# Mutating a nanobody against a Wolbachia leucine-rich repeat protein

The starting design was a 118-residue nanobody (VHH), modelled against a leucine-rich repeat domain-containing protein from Wolbachia, possibly just one domain of it.

Target sequence: MNFSEYVKENKLFLTNVRVDINQLISFLQENKNITELSLENCHIGDEGAKALADGNLTNLTLLDLNSNHIG

Starting nanobody: EVQLVESGGGLVQAGGSLRLSCAASGSVTRIGAQRWYRQAPGKQRELVASIRSSGSTDYVDSVKGRFTISRDNAENTLYLQMNSLKPEDTAVYYCWDVLRSGGIRSYWGQGTQVTVSS

Here is the predicted structure of the unmutated complex.
Amino acid sequence: MNFSEYVKENKLFLTNVRVDINQLISFLQENKNITELSLENCHIGDEGAKALADGNLTNLTLLDLNSNHIG
Amino acid sequence: EVQLVESGGGLVQAGGSLRLSCAASGSVTRIGAQRWYRQAPGKQRELVASIRSSGSTDYVDSVKGRFTISRDNAENTLYLQMNSLKPEDTAVYYCWDVLRSGGIRSYWGQGTQVTVSS
């Protein structure tokens, strides 16, 4: 998946796509200009949400993970 | 509906101490790391301290040995103990947390002013 297609300025928004959490985390680590992440129905599950929230992504100051418990 | 509320800020002399608290309103579950940030006049908001769900902590170098981040899981409260305060610690301090309340989202507190006089 090419995450850069979903970036607008400092925001990454994905909806209704299956996301590999490790690839997303790597992308965010390489693109520290992204400070806001919103995922809607991306099948990341509870473990994926914890990985995003508990990680070293300290440039992320907004995290919104709606409808992601199904994955 | 969910709010983070900081308290404990104020005016203090250099060398003094303050303890900041951050409490979440409502029925929530913490999902990940909790953090303290600060923003001094004319500067960008900066990370001060982080505590992960495991309990491991990280600090910006300028506060190491002086500040301690901690939490009380029974009270669902995050703390920042600030000792040996310096005028350069003057800032608005913000807590940041990721909480489940229906969905999972990050939240910012409203900020509490800390002013350290020389």

Numbering runs sequentially along each chain and follows no antibody scheme. The binder's CDR3 lay along a target strand, where binder I104 and S106 paired backbone to backbone with target L65 and L63. CDR1 and CDR2 met the target helix around K50, A53 and D54. Framework residues Y37, L47 and W108 covered target T58 and T61, in the loop between helix and strand.

Every structure and effect on binding here came from a prediction model, so they are plausible guesses, not measurements. Each step mutated the baseline, meaning the best design so far.

## Step 1: I31->W and S53->L

Binder I31 in CDR1 rested on target K50, and S53 in CDR2 hydrogen-bonded to target D54. The prediction for this pair was a better binder, and both mutations entered the baseline.

W31 spread across target D46, A49, K50 and I70, while L53 kept a backbone hydrogen bond to D54 and packed against it. Binder R100 exchanged its salt bridge with target D46 for a bond to the backbone of target G71. Extra buried surface probably helped, though neither mutation was tested alone.

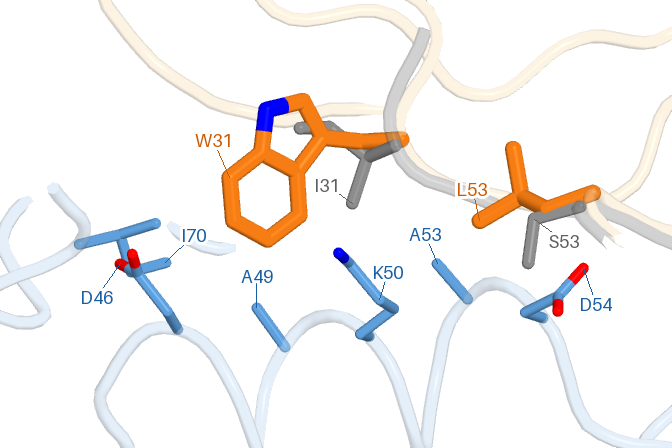
I31->W and S53->L beside target D46, K50, D54 and I70, with old side chains gray, new ones orange and target residues blue. Dashes in these pictures mark polar contacts in a single prediction; only those that persist from model to model count as bonds in the text.

## Step 2: R52->I and V98->S

Binder R52 in CDR2 leaned on target D54, and V98 in CDR3 sat against target A53 and L63. Against the baseline, the pair likely lost heavily on predicted binding.

I52 only grazed D54, and S98 only grazed A53. Removing a positive charge beside an aspartate and putting a hydroxyl on a nonpolar patch could each have been costly.

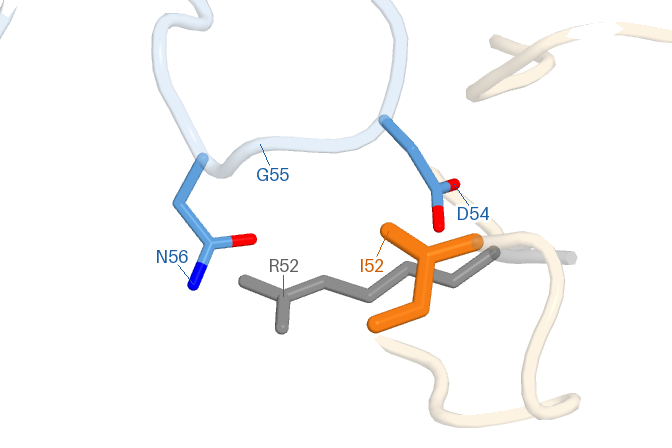
R52->I beside target D54, G55 and N56.

## Step 3: A33->L and S106->A

Binder A33 in CDR1 used its backbone to bond with target A53 and D54. S106 in CDR3 hydrogen-bonded to target L63 and packed on it. With these mutations, the modelled complex seemed much more loosely bound.

L33 touched A53 but lost the backbone bonds, and A106 kept only its backbone pairing. Binder V98 also came off target A53. I suspect leucine held CDR1 away from the helix.

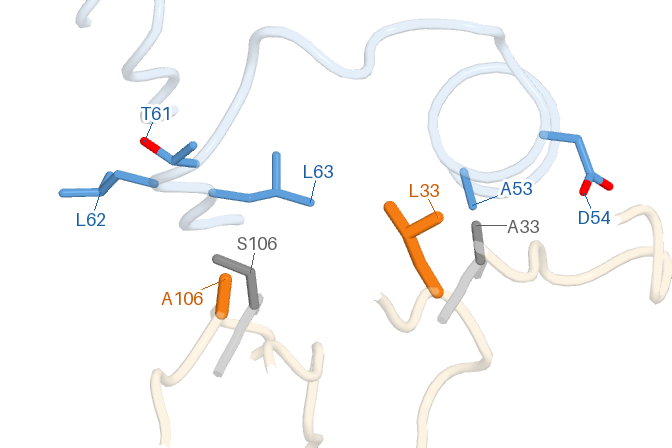
A33->L and S106->A with target A53, D54 and L63.

## Step 4: I104->V and S106->L

Binder I104 in CDR3 paired with target L65 and packed on L65 and I70, while S106 held target L63. The modelled result was a worse binder.

V104 preserved the isoleucine's contacts, and L106 kept the backbone pairing while reaching target T61 and L62. Binder W96 shifted its hydrogen bond from target T61 to L60, and R100 let go of target G71. Bulk at 106 may have displaced its neighbors.

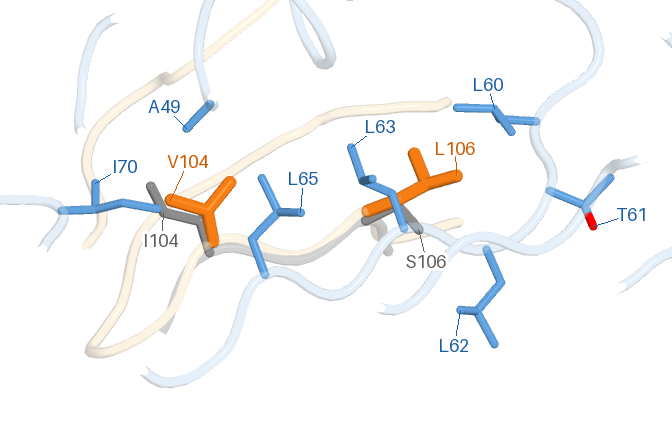
I104->V and S106->L with target T61, L62, L63, L65 and I70.

## Step 5: R100->Y and R105->G

In CDR3, binder R100 bonded to the backbone of target I70 and G71, and R105 formed a salt bridge with target D64. Compared with the baseline, this variant was expected to bind far less well.

Y100 found no stable contact, and G105 merely brushed target L63. Arginine suits both carbonyl oxygens and carboxylates, so two polar anchors probably went at once.

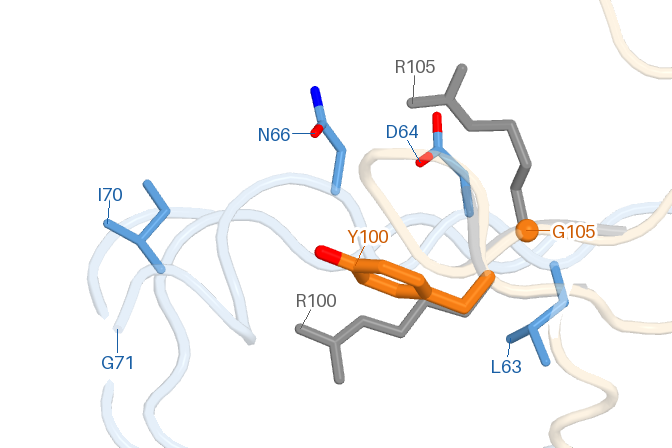
R100->Y and R105->G with target D64, I70 and G71.

## Step 6: A33->R and I104->Y

Binder A33 made its backbone bonds to target A53 and D54, and I104 lay on target L65 and I70. With both replaced, the predicted complex seemed more loosely bound.

R33 kept those bonds and added others to target G55 and N56, while Y104 extended to target A49. However, binder W31 left target I70, and framework Y37 and W108 lost their hydrogen bonds. The larger side chains may have gained locally by unsettling the wider fit.

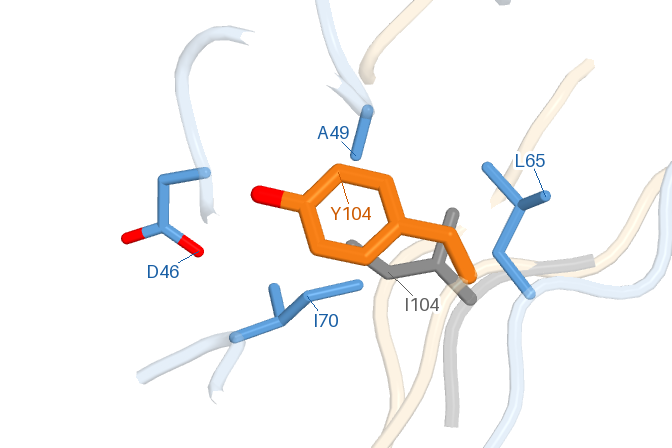
I104->Y among target D46, A49, L65 and I70.

## Step 7: R52->K and S106->G

Binder R52 packed on target D54, and S106 had both packing and hydrogen bonds with target L63. The prediction was a better binder, and both mutations were carried forward.

K52 stayed on D54 and bonded to target N56. G106 kept just the backbone pairing, so the serine hydroxyl was apparently dispensable. Binder W96 gave up its bond to target T61 but packed on L63, A33 settled against target D54, and R35 bonded to target G55. Glycine may have allowed closer seating, although lysine could equally deserve the credit.

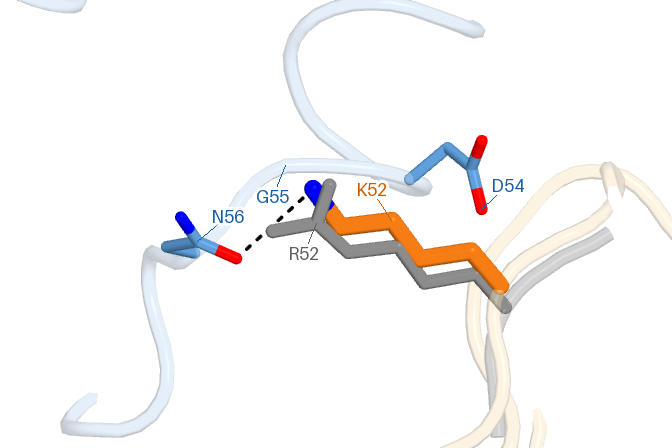
R52->K beside target D54, G55 and N56.

## Step 8: A33->L and I104->H

Binder A33 was now both bonded to the target helix and packed on its D54, while I104 still covered target L65 and I70. Against the new baseline, the pair likely lost by a wide margin in predicted binding.

No reliable pose emerged, so there were no new contacts to read. Leucine may again have crowded the helix, and histidine is rather polar for a leucine and isoleucine surface.

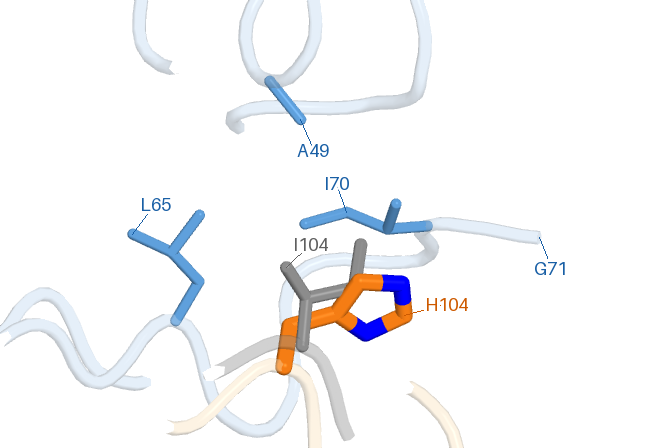
I104->H near target A49, L65 and I70.

## Step 9: W96->Y and G106->E

Binder W96 in CDR3 lay on target T61 and L63, and G106 paired with the L63 backbone. With these mutations, the complex seemed far more loosely bound in the model.

The binder could not be placed with confidence. Glutamate plausibly brought bulk and charge into a close-fitting spot, while tyrosine offered less surface than tryptophan.

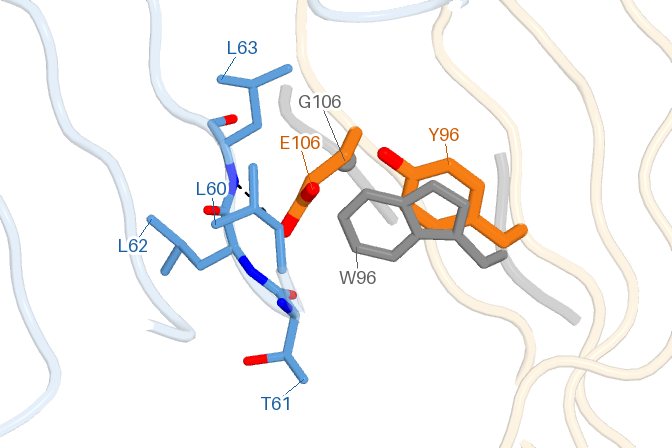
W96->Y and G106->E with target T61, L62 and L63.

## Step 10: G32->T and R100->Y

Binder G32 in CDR1 lightly touched target A53 and D54. R100 packed on target I70 and bonded to the backbone there and at G71. The computed outcome was a much worse binder.

The pose was uncertain. Tyrosine had already failed to replace the arginine's bonds in step 5, and a branched threonine may have strained CDR1.

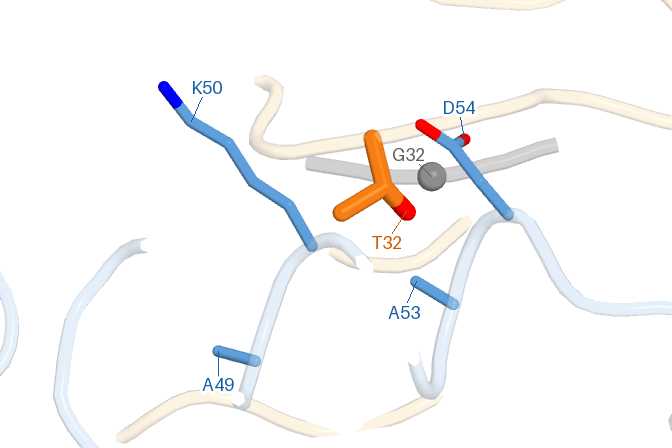
G32->T beside target A49, K50, A53 and D54.

## Step 11: G32->N and R35->K

Binder G32 skimmed the target helix, while R35, also in CDR1, bonded to the backbone of target G55 and packed on T58. This variant was predicted to fall far behind the baseline on binding.

No dependable arrangement was found. Lysine retains the charge but lacks arginine's flat, multi-donor head, which may matter against backbone carbonyls. Losing the glycine could also explain the result.

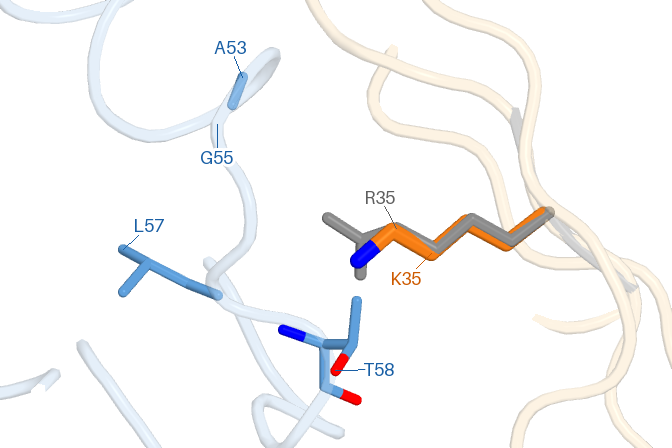
R35->K, overlaid on the baseline pose, with target G55, L57 and T58.

## Step 12: A33->N and W96->L

Binder A33 sat against target A53 and D54, and W96 against target T61 and L63. With this pair, the predicted complex seemed much more loosely bound.

The model settled on no convincing pose. My guess is that asparagine crowded the helix while leucine underfilled the tryptophan's space.

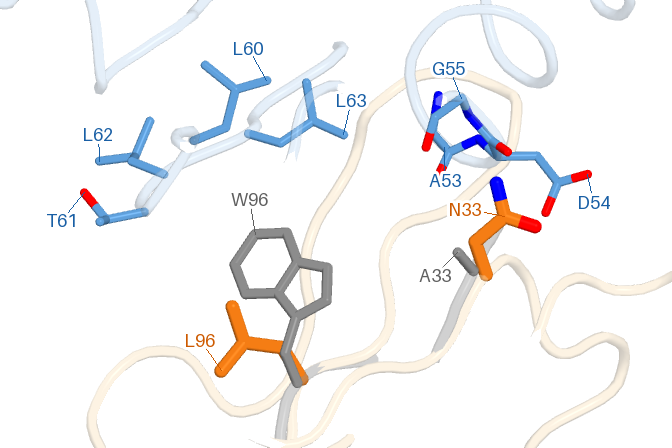
A33->N and W96->L, overlaid on the baseline pose, with target A53, D54, T61 and L63.

## Step 13: G32->V and R35->Y

Binder G32 just reached target A53 and D54, and R35 held the target loop at G55 and T58. The prediction was a far worse binder.

Its placement was again unreliable. Valine restricts the backbone much more than glycine, and tyrosine probably could not reproduce the arginine's bonding, but the effects could not be separated.

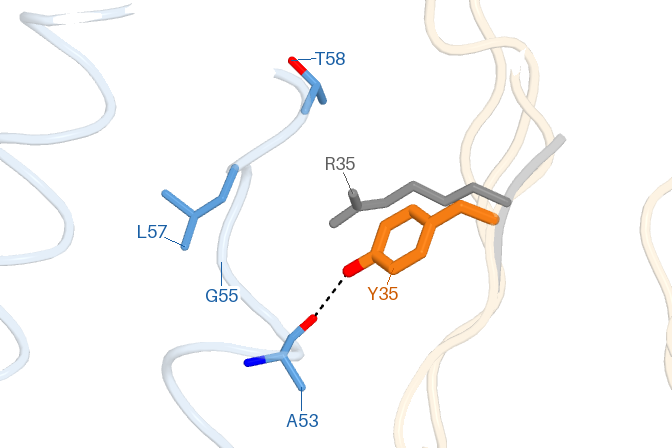
R35->Y near target G55, L57 and T58.

## Step 14: W31->L and L53->S

Binder W31 spanned target D46, A49, K50 and I70, and L53 packed on target D54. Against the baseline, the pair likely lost badly on modelled binding.

L31 only grazed A49 and K50, while S53 recovered its original hydrogen bond to D54. Binder R100 regained its salt bridge with target D46, but A33 lost its pairing with target A53, and K52 its bond to target N56. Reduced packing at both positions may have loosened the hold on the helix.

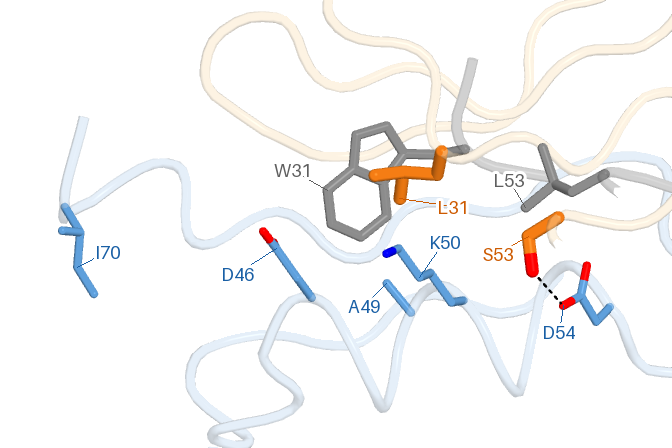
W31->L and L53->S with target A49, K50, D54 and I70.

## Step 15: W31->E and K52->H

Binder W31 covered the target helix and I70, while K52 contacted target D54 and N56. With these mutations, the modelled complex seemed about as tightly bound, and the baseline was kept.

E31 barely reached target K50 and A53, H52 bonded to the D54 backbone, and binder R100 lost target G71. The contacts do not explain the tie. Glutamate near K50 might have compensated electrostatically, or the retained L53 may have mattered more than the tryptophan.

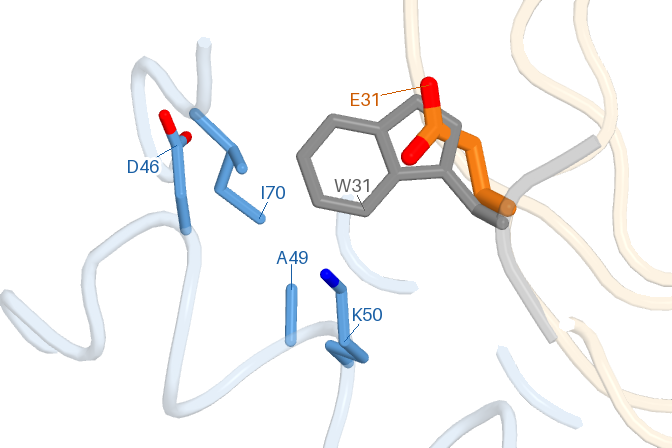
W31->E near target D46, A49, K50 and I70.

## Step 16: R35->Q and I104->V

Binder R35 engaged target G55 and T58, and I104 engaged target L65 and I70. The computed result was a much worse binder.

No trustworthy pose remained. Since V104 had preserved its contacts in step 4, I suspect the shorter, uncharged glutamine, without being able to clear the valine.

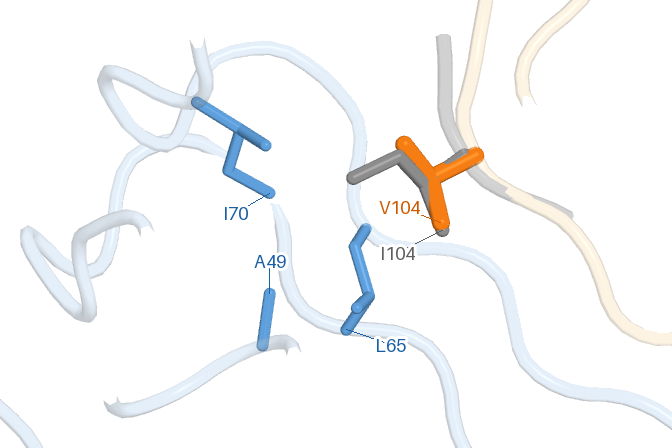
I104->V beside target A49, L65 and I70.

## The resulting design

The best design was the one from step 7, carrying I31->W, R52->K, S53->L and S106->G. It was predicted to bind far better than the start, with a confidently modelled interface.

Final sequence: EVQLVESGGGLVQAGGSLRLSCAASGSVTRWGAQRWYRQAPGKQRELVASIKLSGSTDYVDSVKGRFTISRDNAENTLYLQMNSLKPEDTAVYYCWDVLRSGGIRGYWGQGTQVTVSS

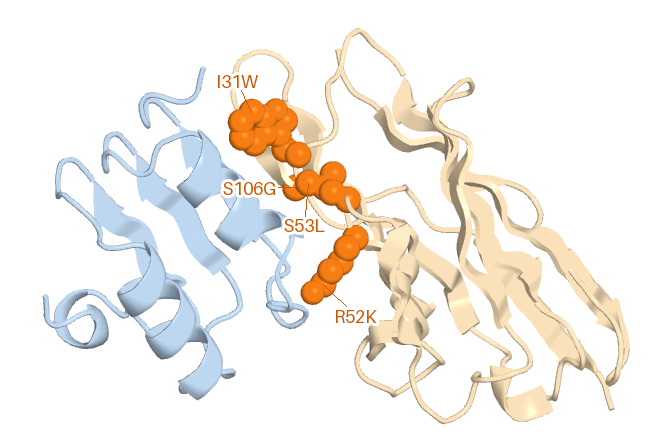
The final complex, with the target pale blue, the binder pale orange and side chains that differ from the start as orange spheres.

## What this target wants

The predictions favored a binder that pairs its backbone with both the target strand and the end of the helix: binder 104 and 106 with target L65 and L63, and binder 33 with target A53. They favored small residues at these close approaches, namely G32, A33 and G106, and nonpolar cover for the strand from W96, V98 and I104.

The preferred polar anchors on the binder were R35 at the target G55 to T58 loop, K52 at target D54 and N56, R100 at the target I70 and G71 backbone, and R105 at target D64. Framework Y37, L47 and W108 held target T58 and T61. Binder W31 with L53 suited the helix, although a variant with E31 and H52 did about as well.

Because mutations came in pairs, each preference is an inference. The predictions argued against enlarging binder 32, 33 or 106, shrinking W96, making 98 or 104 polar, and replacing the arginines at 35, 100 or 105. They also argued against adding local contacts at the expense of the wider fit.